The target was an immunity 52 family protein from Gammaproteobacteria.

Target sequence: MRFEDGGALVAAIPDVKPIVIRVIQLAVELWPELDWCVLAPKDHYLRTKVFKDRQTVGWVGFCPHVLRAGDFPSADQLIDIPKRGTLIVSCPQVMDEGKRADVQRVAEIDIKLAELGYLPLFMN

Starting binder: QDIEEKFEKLKELVDELFKIIREYIKTGDDRLNYYLEFRAKRSDDSFEFIVFDDDDGDIVFESLRRLYFKQNKKVFKEEEEEEKKK

Backbone model:
């Protein structure tokens, strides 16, 4: 069986964002010692993130602090995980490391987290 | 309980979670061009584990310290070779 142009196949595949959110949320809930989690494009993680020596929120990340929505106007979603912290969705679609707007959203979130003292060094 | 030991016990779950994410966010070469990092903290130390597809399409678990060292080594090697050309 052959799929035409991929448009019909794409329409049949569910939105991946809720699945990524659920997967990371489950990991955070099942692993109490977990204090950061991030799903990010490889090039962004290695090269285009704002702070080379710190973590990034990437596309979907977990921050072990309660966050105020008013501090993060660029984020698509902030999802509270009671007694654990906040799951941050930076972009409304899958983050594309080649899109300036996506990289800029993540940069703004990372800068604010660093300003609050919530963006950890990646080595400690 | 040791963070690395706990991670090994959860490794099958992490592997399956990554395969699920990969199914929905893959590139044209059927590899996920993303890092999925889990960081766990114990006392005043931390351990980071990065899950990704390597160049052969195999799911690999790597420490952040080792990934960072490899990246810095690559940069230094490139600079050394440029100096030799002068």

All structures and binding outcomes described here were computed, and none was measured.

Lys6Ile + Leu10Ala + Arg39Leu came out behind the starting design in the prediction. In the binder's first helix, Lys6 and Leu10 had rested against target Trp31, with Lys6 also forming a salt bridge to target Glu33; their replacements kept none of this. On the first strand, Leu39 preserved the backbone hydrogen bonds but lost arginine's salt bridge to target Asp35 and hydrogen bond to target Leu121. The binder shifted, and any of these losses may have contributed.

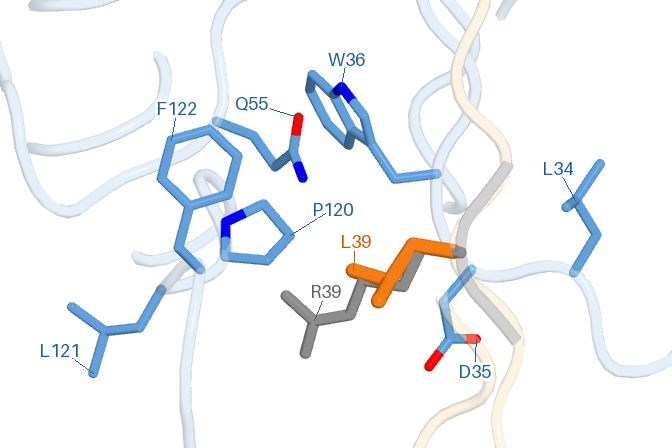
Arg39Leu, with the old side chain in gray, the new in orange, and target residues including Asp35, Trp36 and Leu121 in blue. Each close-up shows one of several predicted models, with close polar atoms joined by dashes; only those that persist from model to model count as bonds in the text.

Leu10Lys + Glu48Asp reduced predicted binding. Lys10 still reached target Trp31 and added Leu30, but a charge probably suited that nonpolar patch poorly. On the binder's second strand, the shorter Asp48 lost glutamate's faint contact with target Gln55 and Phe122. The binder moved on the target, and the starting design remained the running best.

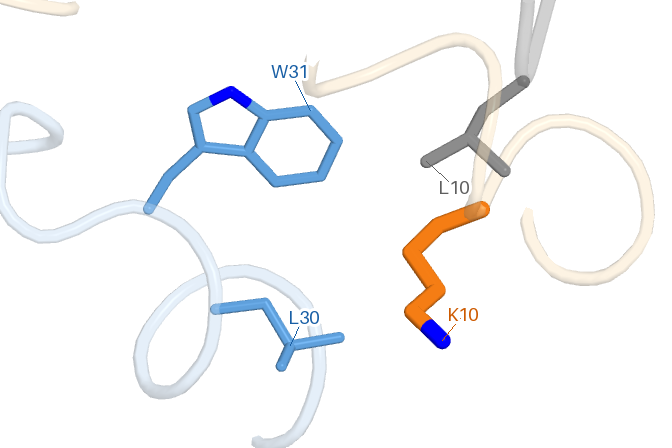
Leu10Lys beside target Leu30 and Trp31, with the old binder superimposed on the new pose.

With Phe7Met + Arg39Lys, predicted binding was essentially unchanged, and neither substitution was kept. Met7, in the first helix, lay against target Trp31 as phenylalanine had. Lys39 retained the backbone hydrogen bonds to target Asp35 and Trp36 but lost arginine's side-chain contacts, salt bridge included. Either those were dispensable, or new helix contacts with target Leu26 and Leu30 compensated.

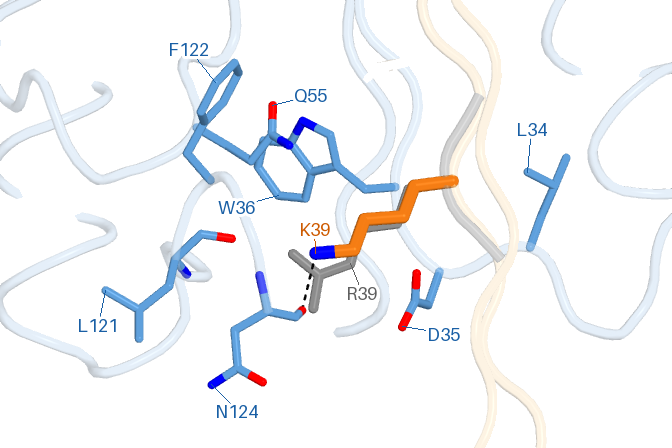
Arg39Lys near target Asp35, Trp36 and Leu121.

Phe38His + Ala40Lys + Arg42Lys was expected to hurt greatly. On the first strand, Phe38 had nestled among target Ala27, Leu34 and Cys37, and Ala40 against target Trp31 and Glu33, while the binder's loop residue Arg42 had no lasting contact. The candidate could not be placed reliably, so its contacts were unknown. Polar side chains in a largely nonpolar site were a plausible cause.

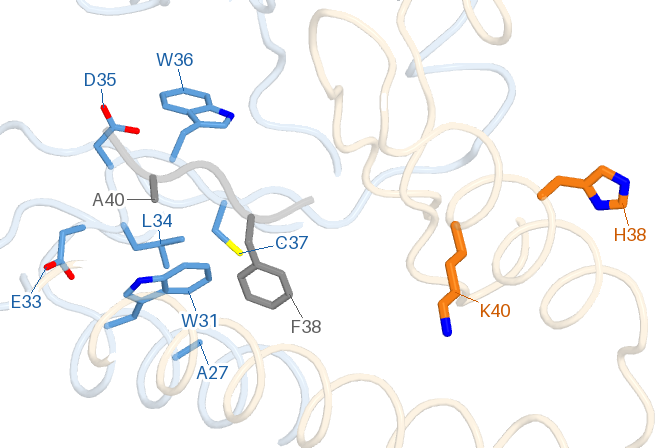
Phe38His + Ala40Lys, superimposed on the earlier design's pose, near target Ala27, Trp31, Leu34 and Cys37.

The modelled interface deteriorated with Asn33Asp + Phe52Trp. Both binder loop positions adjoined target Lys42. Asp33 kept the backbone hydrogen bond to it and added packing, while Trp52 leaned on it as phenylalanine had. These contacts did not explain the decline.

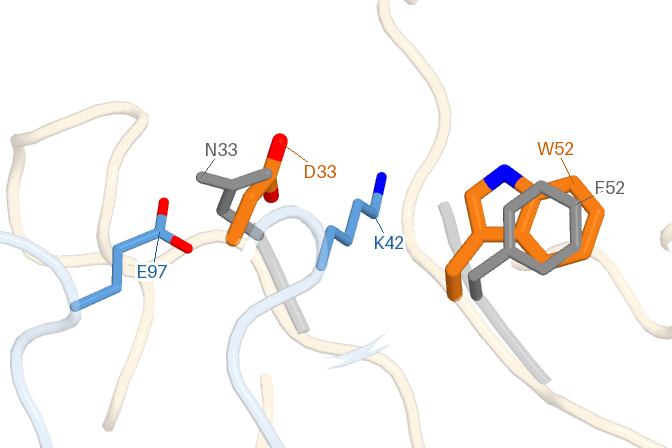
Asn33Asp + Phe52Trp with target Lys42 and Glu97.

Tyr24Leu + Leu64Phe came out about level in the prediction and was not retained. Near the end of the first helix, Tyr24 had covered target Ile13, Pro14 and Val16, whereas the smaller leucine reached only Val16. In the second helix, Phe64 gave up leucine's contacts with target Tyr45 and Phe122 and merely grazed Trp31. The binder repositioned, and fresh packing elsewhere may have offset the losses.

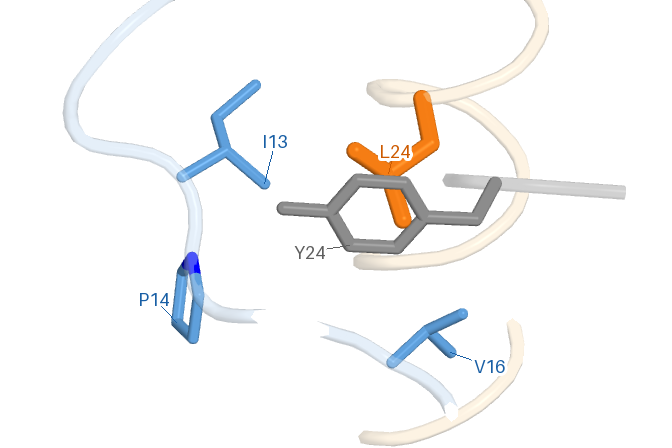
Tyr24Leu beside target Ile13, Pro14 and Val16, with the old binder overlaid on the new pose.

Ile3Glu + Leu13Arg + Glu37Pro sharply reduced predicted binding, and no dependable bound arrangement emerged. In the first helix, Ile3 and Leu13 had only brushed target Trp31 and Leu30, respectively. The binder's strand residue Glu37 had paired with the backbone of target Val38 and hydrogen-bonded to target Tyr45 and Gln55. Proline lacks a backbone amide hydrogen and probably disrupted that pairing, although the new helix charges may also have mattered.

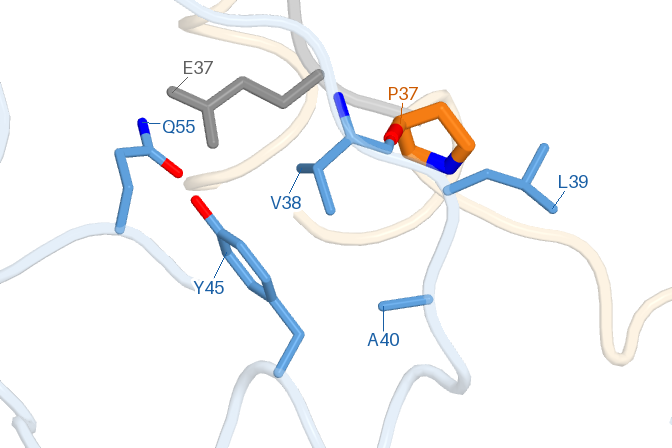
Glu37Pro near target Val38, Tyr45 and Gln55.

Tyr24Phe + Leu64Arg made little difference to predicted binding. As the binder shifted, Phe24 stayed on target Ile13 and exchanged Pro14 and Val16 for Gln93 and Val94. Arg64 lost leucine's packing against target Tyr45 and Phe122 and found no stable partner, again suggesting that binder Leu64 was dispensable. The starting design was still the running best.

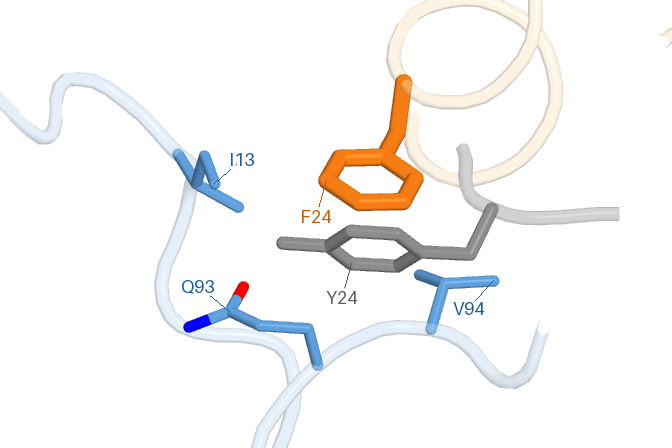
Tyr24Phe among target Ile13, Gln93 and Val94, with the old binder overlaid on the new pose.

Tyr35Leu + Ala40Phe + Ser46Arg came out ahead in the prediction and became the running best. On the first strand, Leu35 kept tyrosine's backbone bond to target Ala40 and its packing on target Lys42 and Tyr45, but no longer reached Leu46. Binder Ala40 had touched target Trp31 and Glu33; phenylalanine met Trp31 and Leu34, plausibly filling that nonpolar space more fully. In a binder loop, Arg46 lost serine's glancing contact with target Asn124. No substitution could be credited alone.

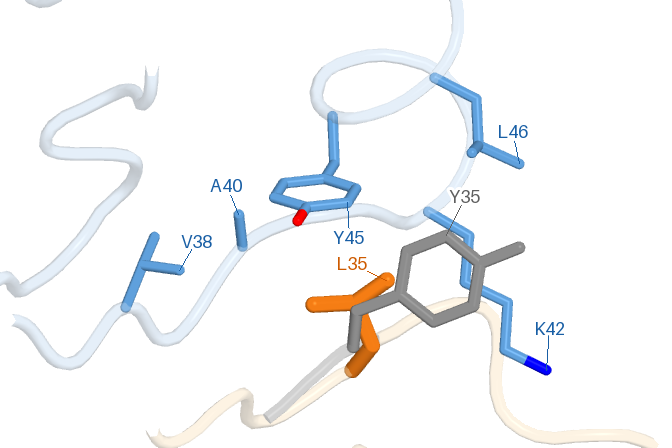
Tyr35Leu beside target Ala40, Lys42, Tyr45 and Leu46.

Adding Leu10Phe + Ile21Leu improved predicted binding, and both first-helix substitutions were carried forward. In the running best, Leu10 had touched target Val23, Leu26 and Trp31; the broader ring lay across Leu26, Ala27, Leu30 and Trp31. Binder Leu21 kept isoleucine's contact with target Leu39 and also reached Val16 and Val94. Either or both may have fitted the nonpolar surface more closely.

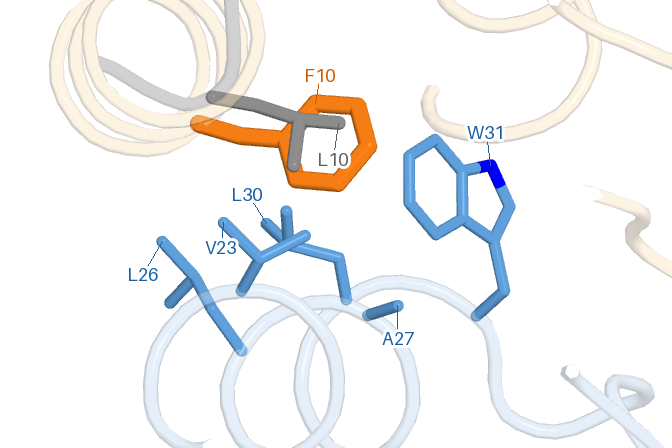
Leu10Phe among target Val23, Leu26, Ala27, Leu30 and Trp31.

Ile3Pro + Tyr34Phe was expected to help, and it became the running best. Binder position 3 had no persistent target contact before or after. On the first strand, Phe34 kept the ring's packing against target Leu39, Ala40, Pro41 and Val94 but, lacking a hydroxyl, lost the hydrogen bond to the backbone of target Met95. Target Asp96 gained a salt bridge with binder Arg31, though the like-charged binder Asp29 also drew close. The contacts left the cause of the gain unclear.

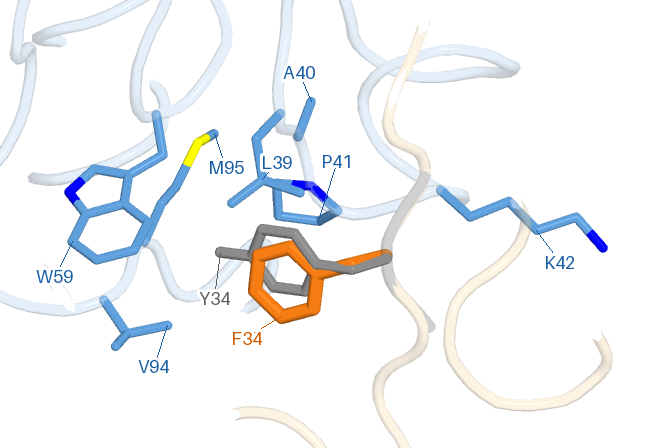
Tyr34Phe near target Leu39, Pro41, Val94 and Met95.

With Glu37Phe + Phe38Leu + Leu67Phe, the modelled interface deteriorated severely. Phe37 kept the strand pairing and lay against target Trp36, Val38, Tyr45 and Gln55, but could not make glutamate's hydrogen bond to Tyr45. Binder Leu38 still touched target Leu34 and Cys37 but fell short of Ala27. In the second helix, Phe67 traded a faint contact with target Trp31 for Lys42 and Leu46. The added packing apparently could not make up for what was lost.

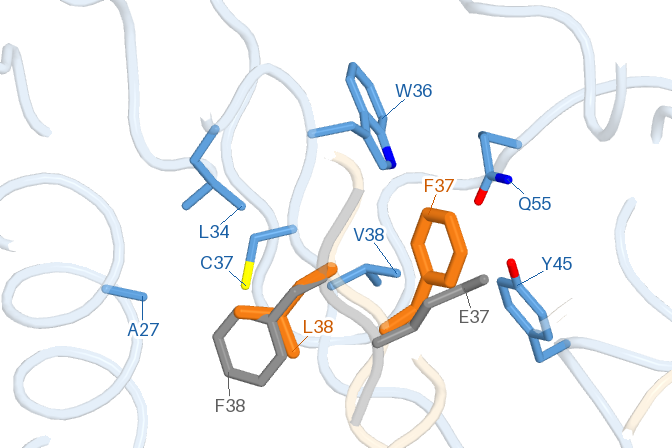
Glu37Phe + Phe38Leu with target Ala27, Leu34, Cys37, Val38 and Tyr45.

Glu82Leu + Glu83Lys left predicted binding about the same and was not kept. Both positions lay near the end of the second helix and did not engage the target in either form. Elsewhere, binder Arg31 lost its salt bridge to target Asp96 while binder Asp29 ceased to crowd it, effects that may have cancelled.

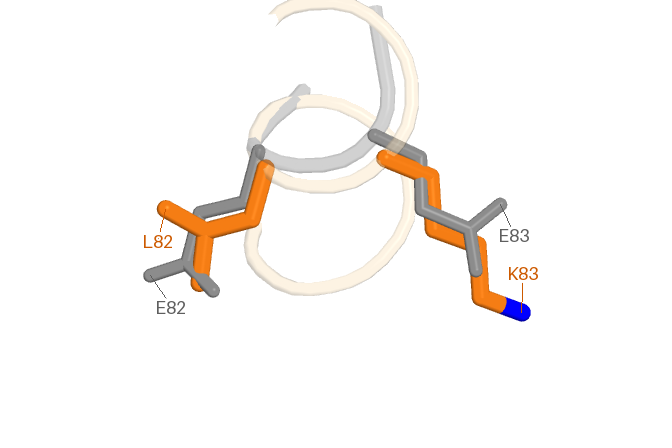
Glu82Leu + Glu83Lys, with no target residue near enough to be drawn.

Gln1Ser + Asn33Gly was expected neither to help nor to hurt appreciably, so the running best stood. The binder's first residue had no regular target partner either way. In the loop before the first strand, Gly33 kept asparagine's hydrogen bond to target Lys42, which ran between backbones and needed no side chain.

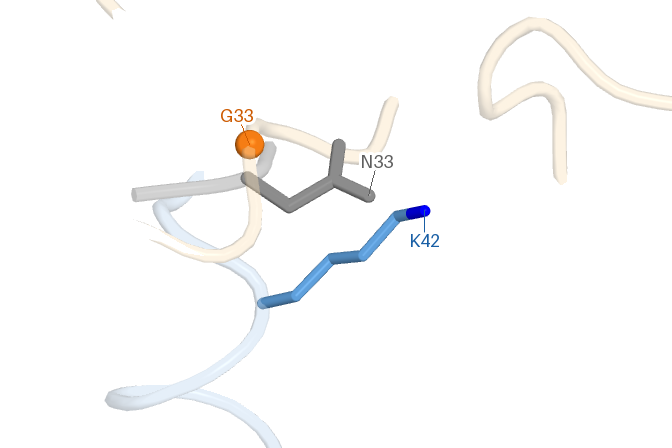
Asn33Gly beside target Lys42.

Phe10Ile + Leu35Tyr fell behind the running best in the prediction. Ile10 held only target Trp31, giving up the ring's contacts with Leu26, Ala27 and Leu30, and the binder shifted. The restored Tyr35 kept the contacts with target Ala40 and Tyr45 and added Lys42 and Leu46. Thinner packing at binder position 10 was a likely cause, but a cost from the tyrosine could not be excluded.

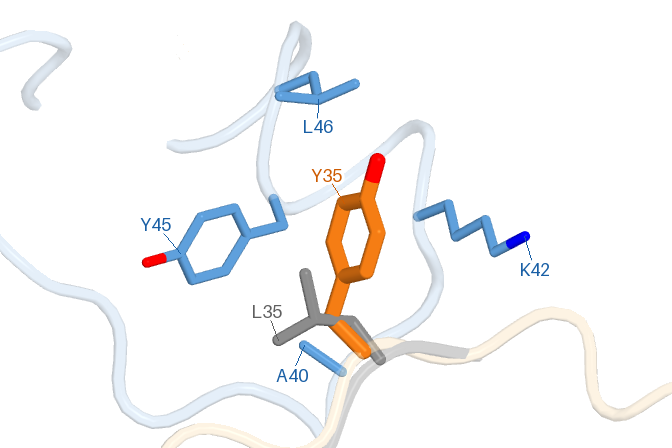
Leu35Tyr with target Ala40, Lys42, Tyr45 and Leu46.

Predicted binding was reduced by Phe10Met + Arg39Ile. The flexible Met10 kept target Leu26, Ala27 and Trp31 but lost Leu30. Binder Ile39 maintained the backbone pairing and touched target Trp36 and Gln55, yet gave up the salt bridge to target Asp35, packing on Pro120 and hydrogen bonds to Leu121 and Asn124. Since lysine had been tolerated, binder position 39 may prefer a positive charge, although both of its nonpolar replacements came with a change at position 10.

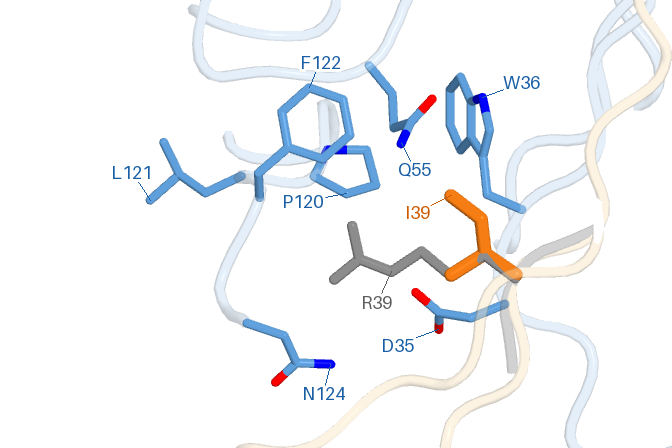
Arg39Ile among target Asp35, Trp36, Gln55, Pro120, Leu121 and Asn124.

The best design overall carried Ile3Pro + Leu10Phe + Ile21Leu + Tyr34Phe + Tyr35Leu + Ala40Phe + Ser46Arg. It came out far ahead of the starting design in the prediction, with a confidently modelled interface.

Final binder: QDPEEKFEKFKELVDELFKILREYIKTGDDRLNFLLEFRFKRSDDRFEFIVFDDDDGDIVFESLRRLYFKQNKKVFKEEEEEEKKK

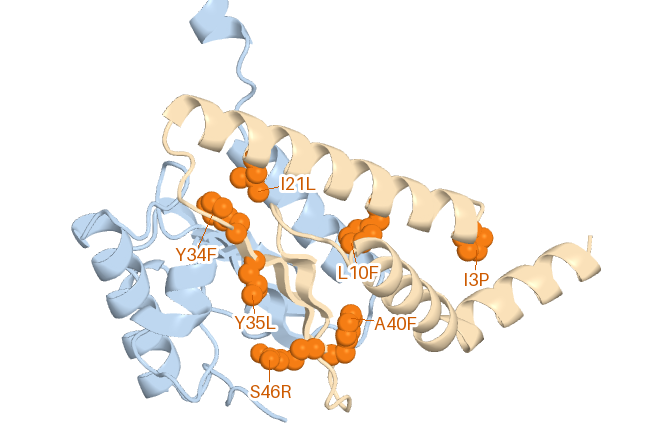
The whole final complex, with the target in pale blue, the binder in pale orange and side chains that differ from the start as orange spheres.

Taken together, the predictions favored a binder whose residues 33 to 41 paired, backbone to backbone, with the target stretch from Glu33 to Lys42. Along that binder segment, the favored design had Phe34 against target Leu39, Pro41 and Val94, Leu35 against target Tyr45, and aromatic rings at positions 38 and 40 around target Leu34. Its polar partners were Glu37, hydrogen-bonded to target Tyr45, and a positive residue at position 39 near target Asp35.

On the binder's first helix, the predictions favored nonpolar side chains: Phe7 on target Trp31, Phe10 across target Leu26, Ala27, Leu30 and Trp31, and Leu21 on target Leu39. Binder positions 1, 24, 64, 82 and 83 tolerated the changes tried, as did position 7 with methionine and position 33 with glycine.

Because substitutions always came in groups, the preferences at single positions remained inferences. On that footing, the predictions argued against smaller or charged residues at binder position 10, proline or phenylalanine at 37, histidine or leucine at 38, nonpolar residues at 39, lysine at 40, and aspartate at 33 combined with tryptophan at 52.